A binder for the TacpC protein of Gammaproteobacteria faces a problem of mixed chemistry. The site is a largely helical surface where valine, isoleucine, leucine and methionine lie beside charged and polar groups. Covering it means burying the hydrocarbon while leaving the polar groups either a partner or access to water.

Target sequence: MNTVANIERSQVQRVVFDCIRQVIPTLQDHTFKQGESLAALGVNSMERVEVIVDILAALSLRMPMTETMPATNIDELIGLLHDRLNCS

Starting binder, a minibinder of 68 residues: SDYGLEELIRELERRFGPIDPATIRQFVELFKRLAGASPDEARRVEAEIDQLMFDVILRAKARRAANQ

Here is the predicted structure of the unmutated complex.
Amino acid sequence: MNTVANIERSQVQRVVFDCIRQVIPTLQDHTFKQGESLAALGVNSMERVEVIVDILAALSLRMPMTETMPATNIDELIGLLHDRLNCS
Amino acid sequence: SDYGLEELIRELERRFGPIDPATIRQFVELFKRLAGASPDEARRVEAEIDQLMFDVILRAKARRAANQ
């Protein structure tokens, strides 16, 4: 069990959405729906990588960014990050 | 990837500042490997390109923070 602090899934979600909005301002007012992917929202690969840089920094999570690549949509990314924060 | 080599380098430098020559050589080598790759090799090479972009962006943001 992580003794520092367990992070709630809703907190991870807030961080992820905030980082996306910060990097892609045209999504500032977008309501994210389950199953949406960054690619389907028009986010290019450079922007996606910047989003991941910012998310990992905001969560203080030390992992290779390539380990986020199995997530096929934003909700899966949130779950993957949440698991890493609470299961290691 | 949705970028060719020249476009990727241009966009990274526009947004994050100059990239050192050694890193540019790494991008060149990865794009050369991509051109001849099978589907499985292409996925691996594209992951390496994404990791290199991550390192460039991370270093640039760290430089910016240190200069403020």

The binder's third helix lies across the target's V49, V53, M65 and M69, while its first helix and N-terminal loop gather around the target's M46. Every structure and binding effect described here is computed, and none is measured in a laboratory. Each candidate is compared with the parent, the best design up to that point.

## Candidate 1: K61Y

The binder's K61, on the third helix, forms salt bridges with the target's E50 and D54. With K61Y, the predicted verdict is a worse binder. No reliable bound structure emerges, but the likely cost is charge, since a neutral phenol cannot replace an ammonium group between carboxylates.

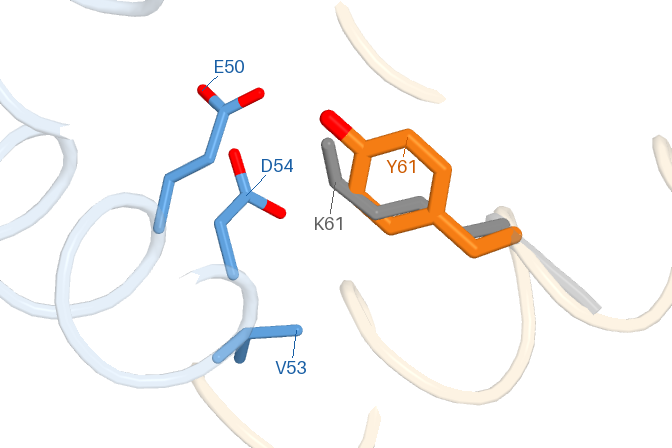
K61Y overlaid on the parent's pose near target E50, V53 and D54, with the old side chain gray, the new one orange and target residues blue. In every panel, a dashed line is a polar contact in that particular model; the text follows the consensus of the predictions, so the two can differ.

## Candidate 2: D50N

The binder's D50, also on the third helix, rests against the target's V49, M65 and M69. The binder with D50N is predicted to underperform the parent, and its placement is uncertain. Asparagine keeps nearly the same shape, which suggests that the negative charge matters despite these nonpolar neighbors.

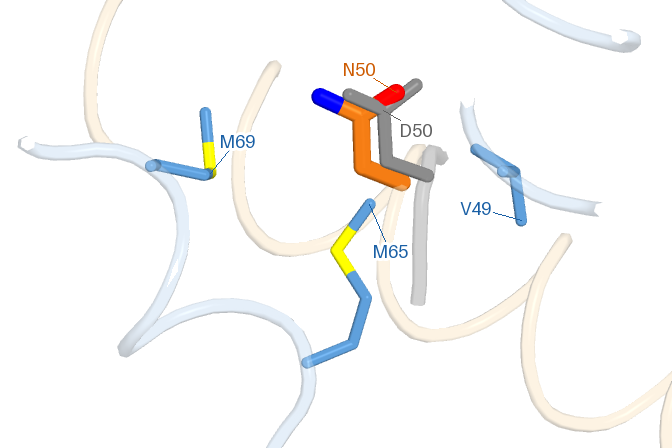
D50N beside target V49, M65 and M69.

## Candidate 3: E11D, D50G and K61H

The binder's E11, on the first helix, touches target M46, while its D50 meets V49, M65 and M69 and its K61 pairs with E50 and D54. When E11D, D50G and K61H are introduced, the modelled complex is weaker and poorly defined. A shorter reach, a missing side chain and a mostly neutral ring could each contribute.

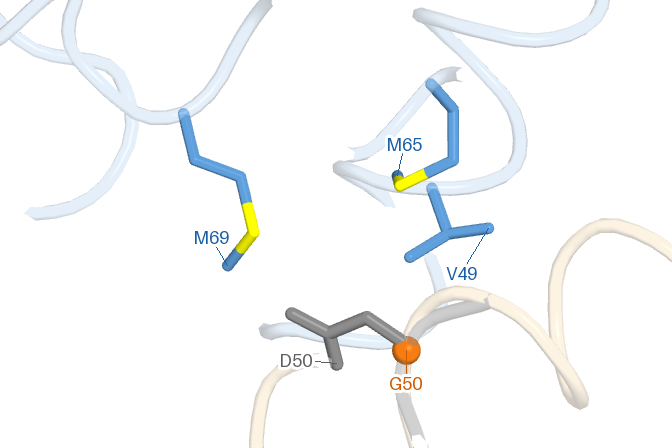
D50G overlaid on the parent's pose, with target V49, M65 and M69.

## Candidate 4: Q51L

The binder's Q51 sits on the third helix against target T66. The computed consequence of Q51L is weakened binding. Leucine may fit poorly beside the threonine, but without a dependable pose the contacts cannot explain the loss.

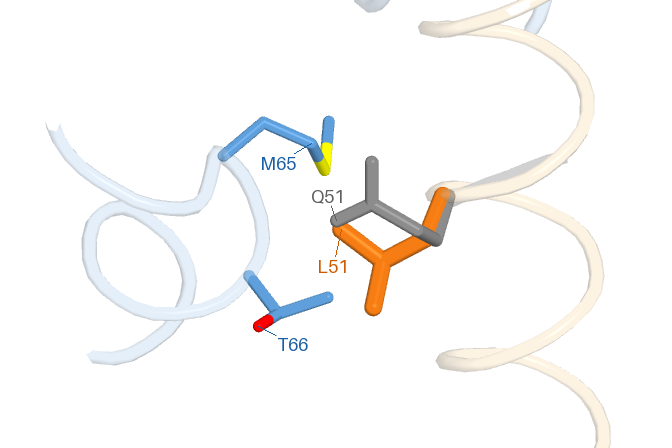
Q51L overlaid on the parent's pose, next to target M65 and T66.

## Candidate 5: F54M

The ring of the binder's F54, on the third helix, nestles among the target's V49, I52, V53, L56 and M65. The predicted call for F54M is a loss, with no settled binding mode. Methionine is hydrophobic too, but its flexible chain probably fills this hollow less well than a broad, rigid ring.

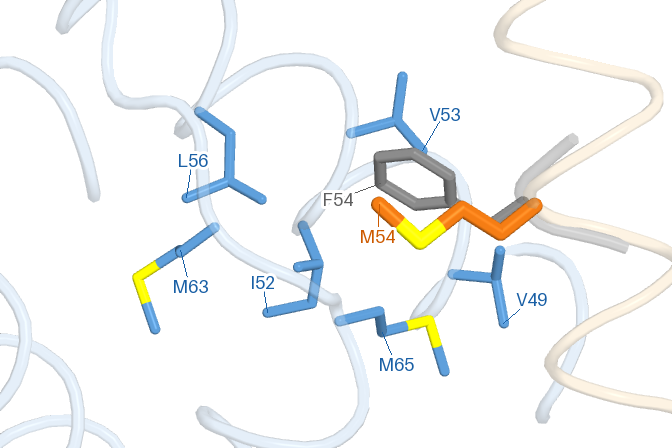
F54M among target V49, I52, V53, L56, M63 and M65.

## Candidate 6: D50P

Proline replaces the binder's aspartate that lies against target V49, M65 and M69. Following D50P, the target is expected to be bound far worse than by the parent, and no convincing complex is found. Besides removing the charge, proline lacks the backbone NH that a helix needs, so it probably distorts the main binding helix.

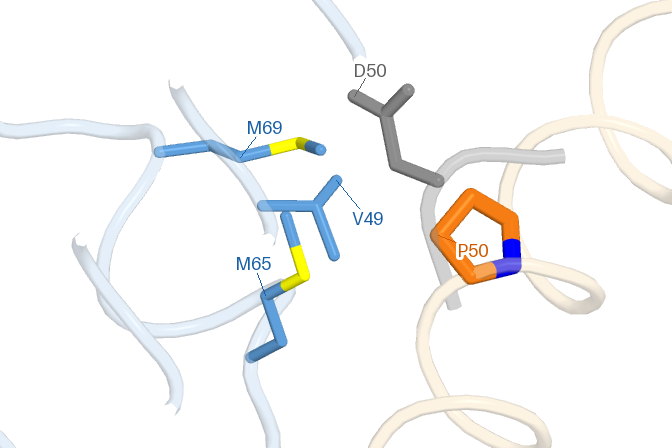
D50P facing target V49, M65 and M69.

## Candidate 7: Y3N, L12T and L58I

The binder's Y3, in the N-terminal loop, hydrogen-bonds to target N44 and lies against N44 and M46. Its L12, on the first helix, also covers M46, and its L58, on the third, grazes V53. The combination of Y3N, L12T and L58I is forecast to be a worse binder, of uncertain orientation. Smaller, more polar residues around M46 are a plausible cause, though no mutation is isolated.

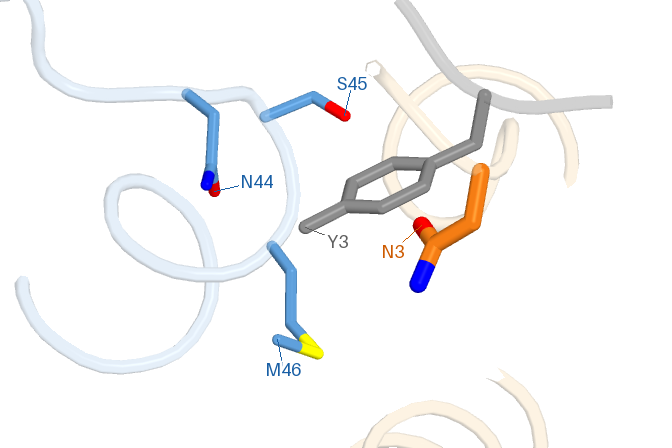
Y3N near target N44, S45 and M46.

## Candidate 8: F54K

Lysine takes the place of the binder's ring among target V49, I52, V53, L56 and M65. The binder with F54K is predicted to fall far short of the parent and has no trustworthy pose. Burial here would strip water from a charged group without offering it a partner, a likely penalty on top of the lost ring.

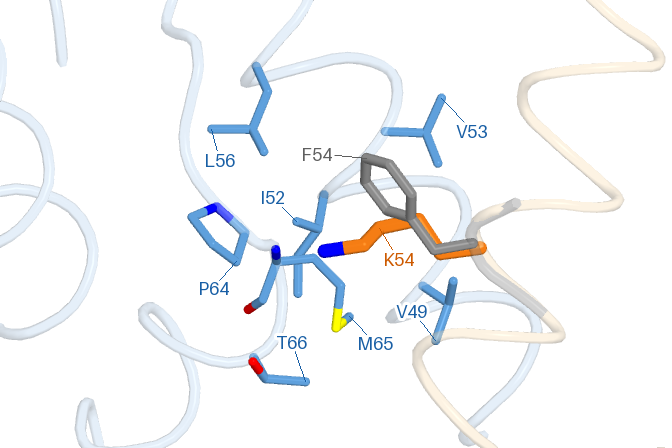
F54K overlaid on the parent's pose, with target V49, I52, V53, L56, P64, M65 and T66.

## Candidate 9: P21D

The binder's P21, at the start of the second helix, makes no lasting contact with the target. When P21D is introduced, the modelled complex is far tighter, and this candidate becomes the parent. The aspartate also stays clear of the target, so contacts do not explain the gain. A negative charge can stabilize a helix's N-terminal end, which might steady the fold.

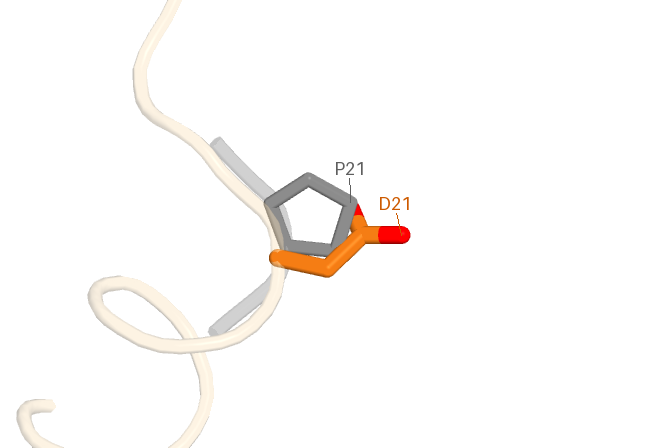
P21D, with no target residue near enough to draw.

## Candidate 10: F16V, Q51I and F54H

The binder's F16, on the first helix, leans on target E50. Its Q51 now only skims P64, M65 and T66, and its F54 fills the hydrophobic hollow. The computed consequence of F16V, Q51I and F54H is greatly weakened binding, with no clear docking arrangement. A smaller, polar ring in the hollow is a natural suspect, but the other mutations may share the blame.

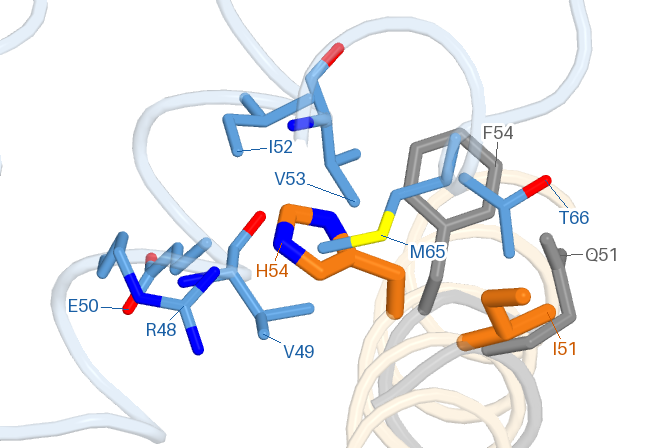
F54H and Q51I overlaid on the parent's pose, with target R48, V49, E50, I52, V53, M65 and T66.

## Candidate 11: S38G

The binder's S38 lies in the loop before the third helix and has no persistent target contact. The predicted call for S38G is a gain, and the mutation joins P21D in the parent. Glycine makes no steady contact either. Its backbone freedom may ease the turn, though the interface itself offers no explanation.

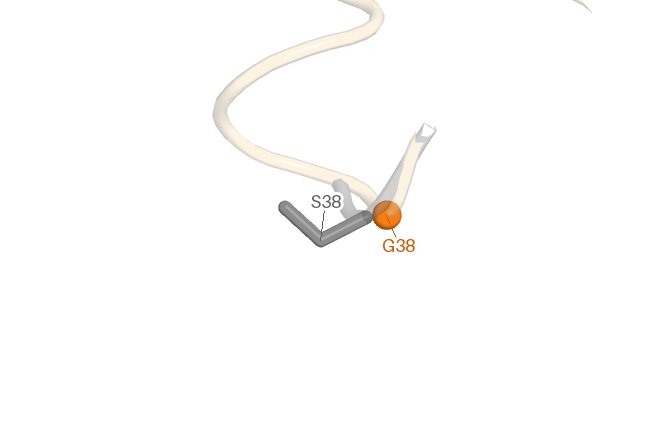
S38G, with no target residue within drawing range.

## Candidate 12: D2P, Y3V and F54W

The binder's D2 hydrogen-bonds to target S45, including its backbone. Its Y3 engages N44 and M46, and its F54 occupies the hollow. Following D2P, Y3V and F54W, the target is expected to be bound far worse, in no well-defined geometry. The loop loses its hydrogen-bonding side chains and tryptophan may crowd the hollow, but these effects cannot be separated.

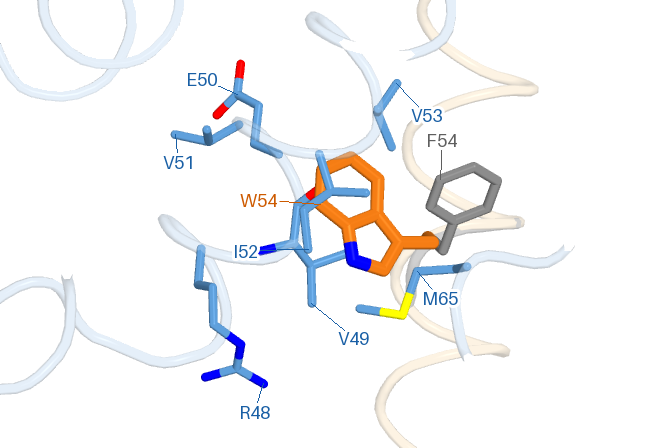
F54W overlaid on the parent's pose, with target R48, V49, E50, V51, I52, V53 and M65.

## Candidate 13: S1A

The binder's first residue, S1, just brushes target S45. S1A is predicted to be a roughly neutral change, and the parent stays. Alanine holds no steady contact, so the serine hydroxyl probably contributes little.

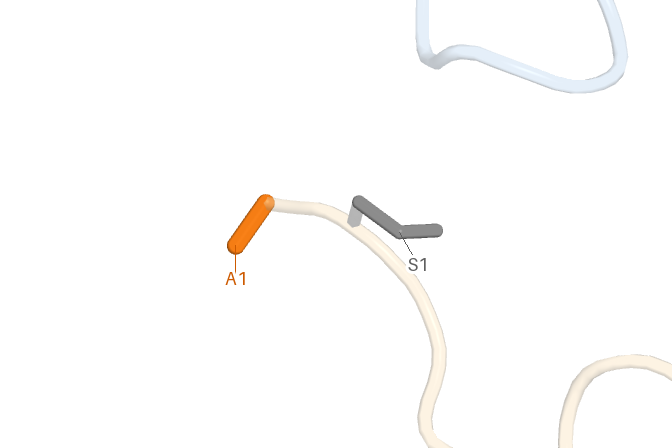
S1A with the parent overlaid on the new pose, and no target residue close enough to show.

## Candidate 14: F54A

This mutation trims the binder's ring, which touches target V49, I52, V53, L56 and M65, to a methyl group. The binder with F54A is predicted to underperform the parent by a wide margin. Alanine reaches only M65. The binder's D2 gains packing with target S45, but its D50 loses M69 and its K61 loses V53. The ring thus appears both to fill the hollow and to seat the helix.

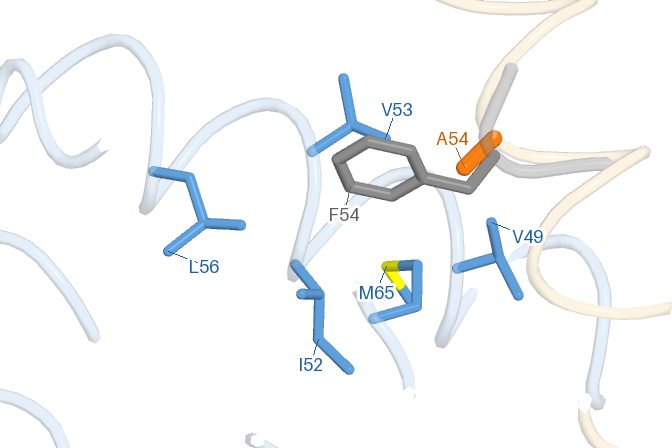
F54A with target V49, I52, V53, L56 and M65.

## Candidate 15: A47I, D50N and M53L

On the third helix, the binder's A47 touches target M69, and its M53 covers M46 and V49. Its D50 meets V49, M65 and M69 and, in this parent, forms a salt bridge with target R48. When A47I, D50N and M53L are introduced, the modelled complex is far weaker.

Isoleucine adds contact with target T66, but asparagine trades the salt bridge for a hydrogen bond and leaves V49, while leucine gives up M46. The binder's L58 also slips off target V53. The lost ion pair fits the earlier result for D50N alone, although it need not account for the whole decline.

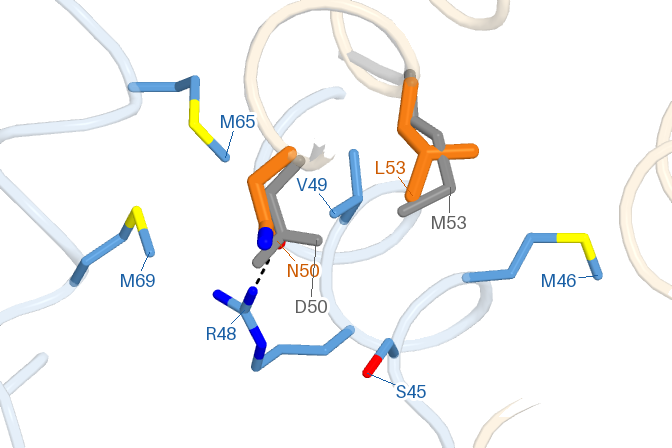
D50N and M53L near target S45, M46, R48, V49, M65 and M69.

## Candidate 16: S1M, Y3F and Q51V

The binder's S1 grazes target S45, and its Y3 lies on N44 and M46 with a hydrogen bond to N44. Its Q51 now touches T66 and hydrogen-bonds to the backbone of M65 and T66. The computed consequence of S1M, Y3F and Q51V is strengthened binding, and all three pass into the parent.

Methionine still only grazes S45, phenylalanine keeps the packing on N44 and M46, and valine settles against M65. The binder's D2 also gains packing with target S45. Nonpolar contact may compensate for the lost hydrogen bonds, but no single mutation can be credited.

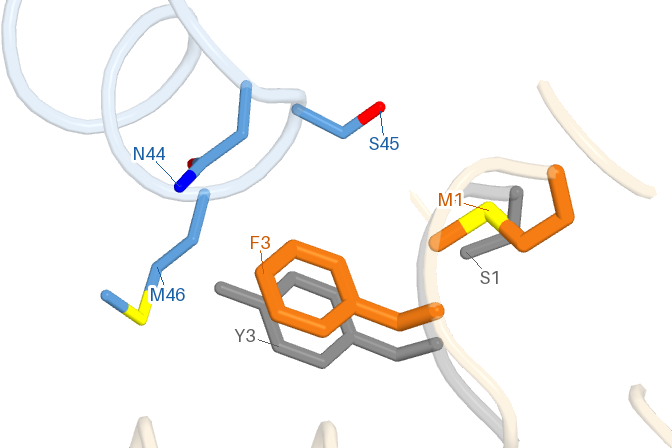
Y3F and S1M beside target N44, S45 and M46.

## Candidate 17: E11M

The binder's E11 rests against target M46. The predicted call for E11M is a large loss, and the complex has no reliable pose. Pairing two methionines looks reasonable, and the contacts leave the result unexplained. Glutamate may suit this spot by offering its hydrocarbon stem to M46 while its charge stays in water.

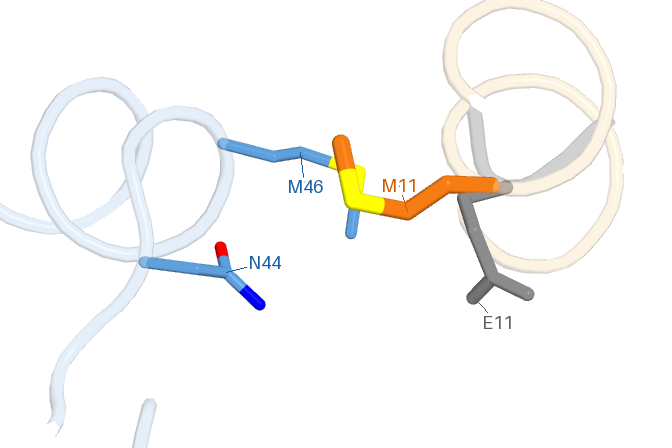
E11M overlaid on the parent's pose, near target N44 and M46.

## Candidate 18: I57N

The binder's I57, about a helical turn beyond its F54, lies against target V49, E50 and V53. Following I57N, the target is expected to be bound far worse than by the parent, with no secure placement. An amide probably makes a poor cover for valines, which cannot replace its hydrogen bonds to water.

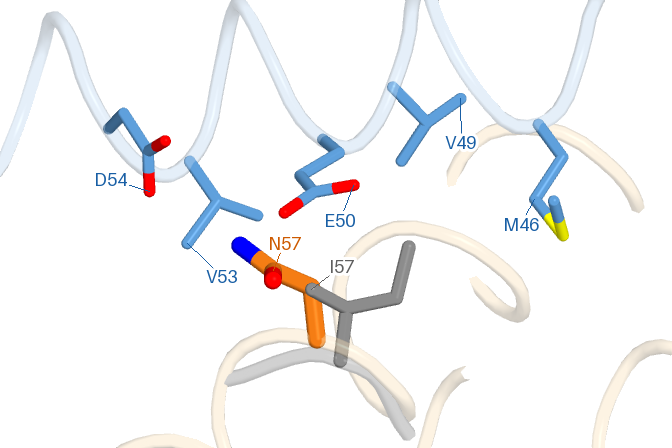
I57N overlaid on the parent's pose, with target M46, V49, E50, V53 and D54.

## What the site asks of a binder

The best design is candidate 16, carrying S1M, Y3F, P21D, S38G and Q51V. It is predicted to bind far better than the starting design, through a confidently modelled interface.

Final sequence: MDFGLEELIRELERRFGPIDDATIRQFVELFKRLAGAGPDEARRVEAEIDVLMFDVILRAKARRAANQ

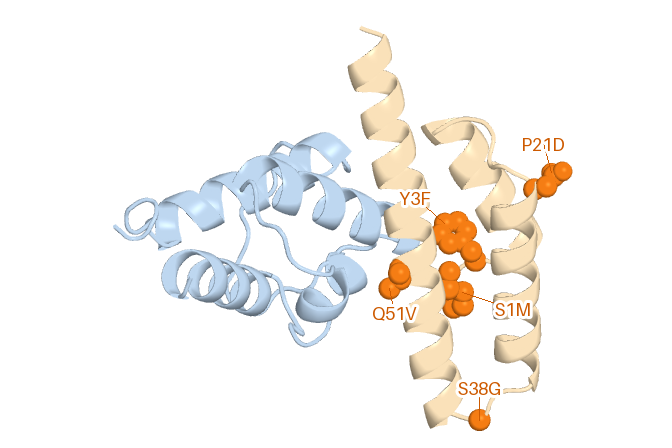
The final complex, with the target pale blue, the binder pale orange and the side chains that differ from the start as orange spheres.

The predictions favor a hydrophobic center on the binder's third helix, with F54 in the hollow formed by target V49, I52, V53, L56 and M65, and I57 covering the valines. Complementary charges flank it: the binder's D50 pairs with target R48, and its K61 with E50 and D54. The binder's R15 also pairs with E50, though it is not varied here.

Around target M46, the favored design keeps the binder's E11, L12, F16 and M53 and an aromatic ring at position 3, with D2 hydrogen-bonded to target S45. Valine at binder position 51 is accommodated in combination, although leucine alone is disfavored. Away from the interface, the binder's D21 and G38 each improve predicted binding, perhaps through the fold.

The predictions argue against a small, flexible or charged residue at binder position 54, a polar one at 57, proline at 50, and removing the charge at 11, 50 or 61.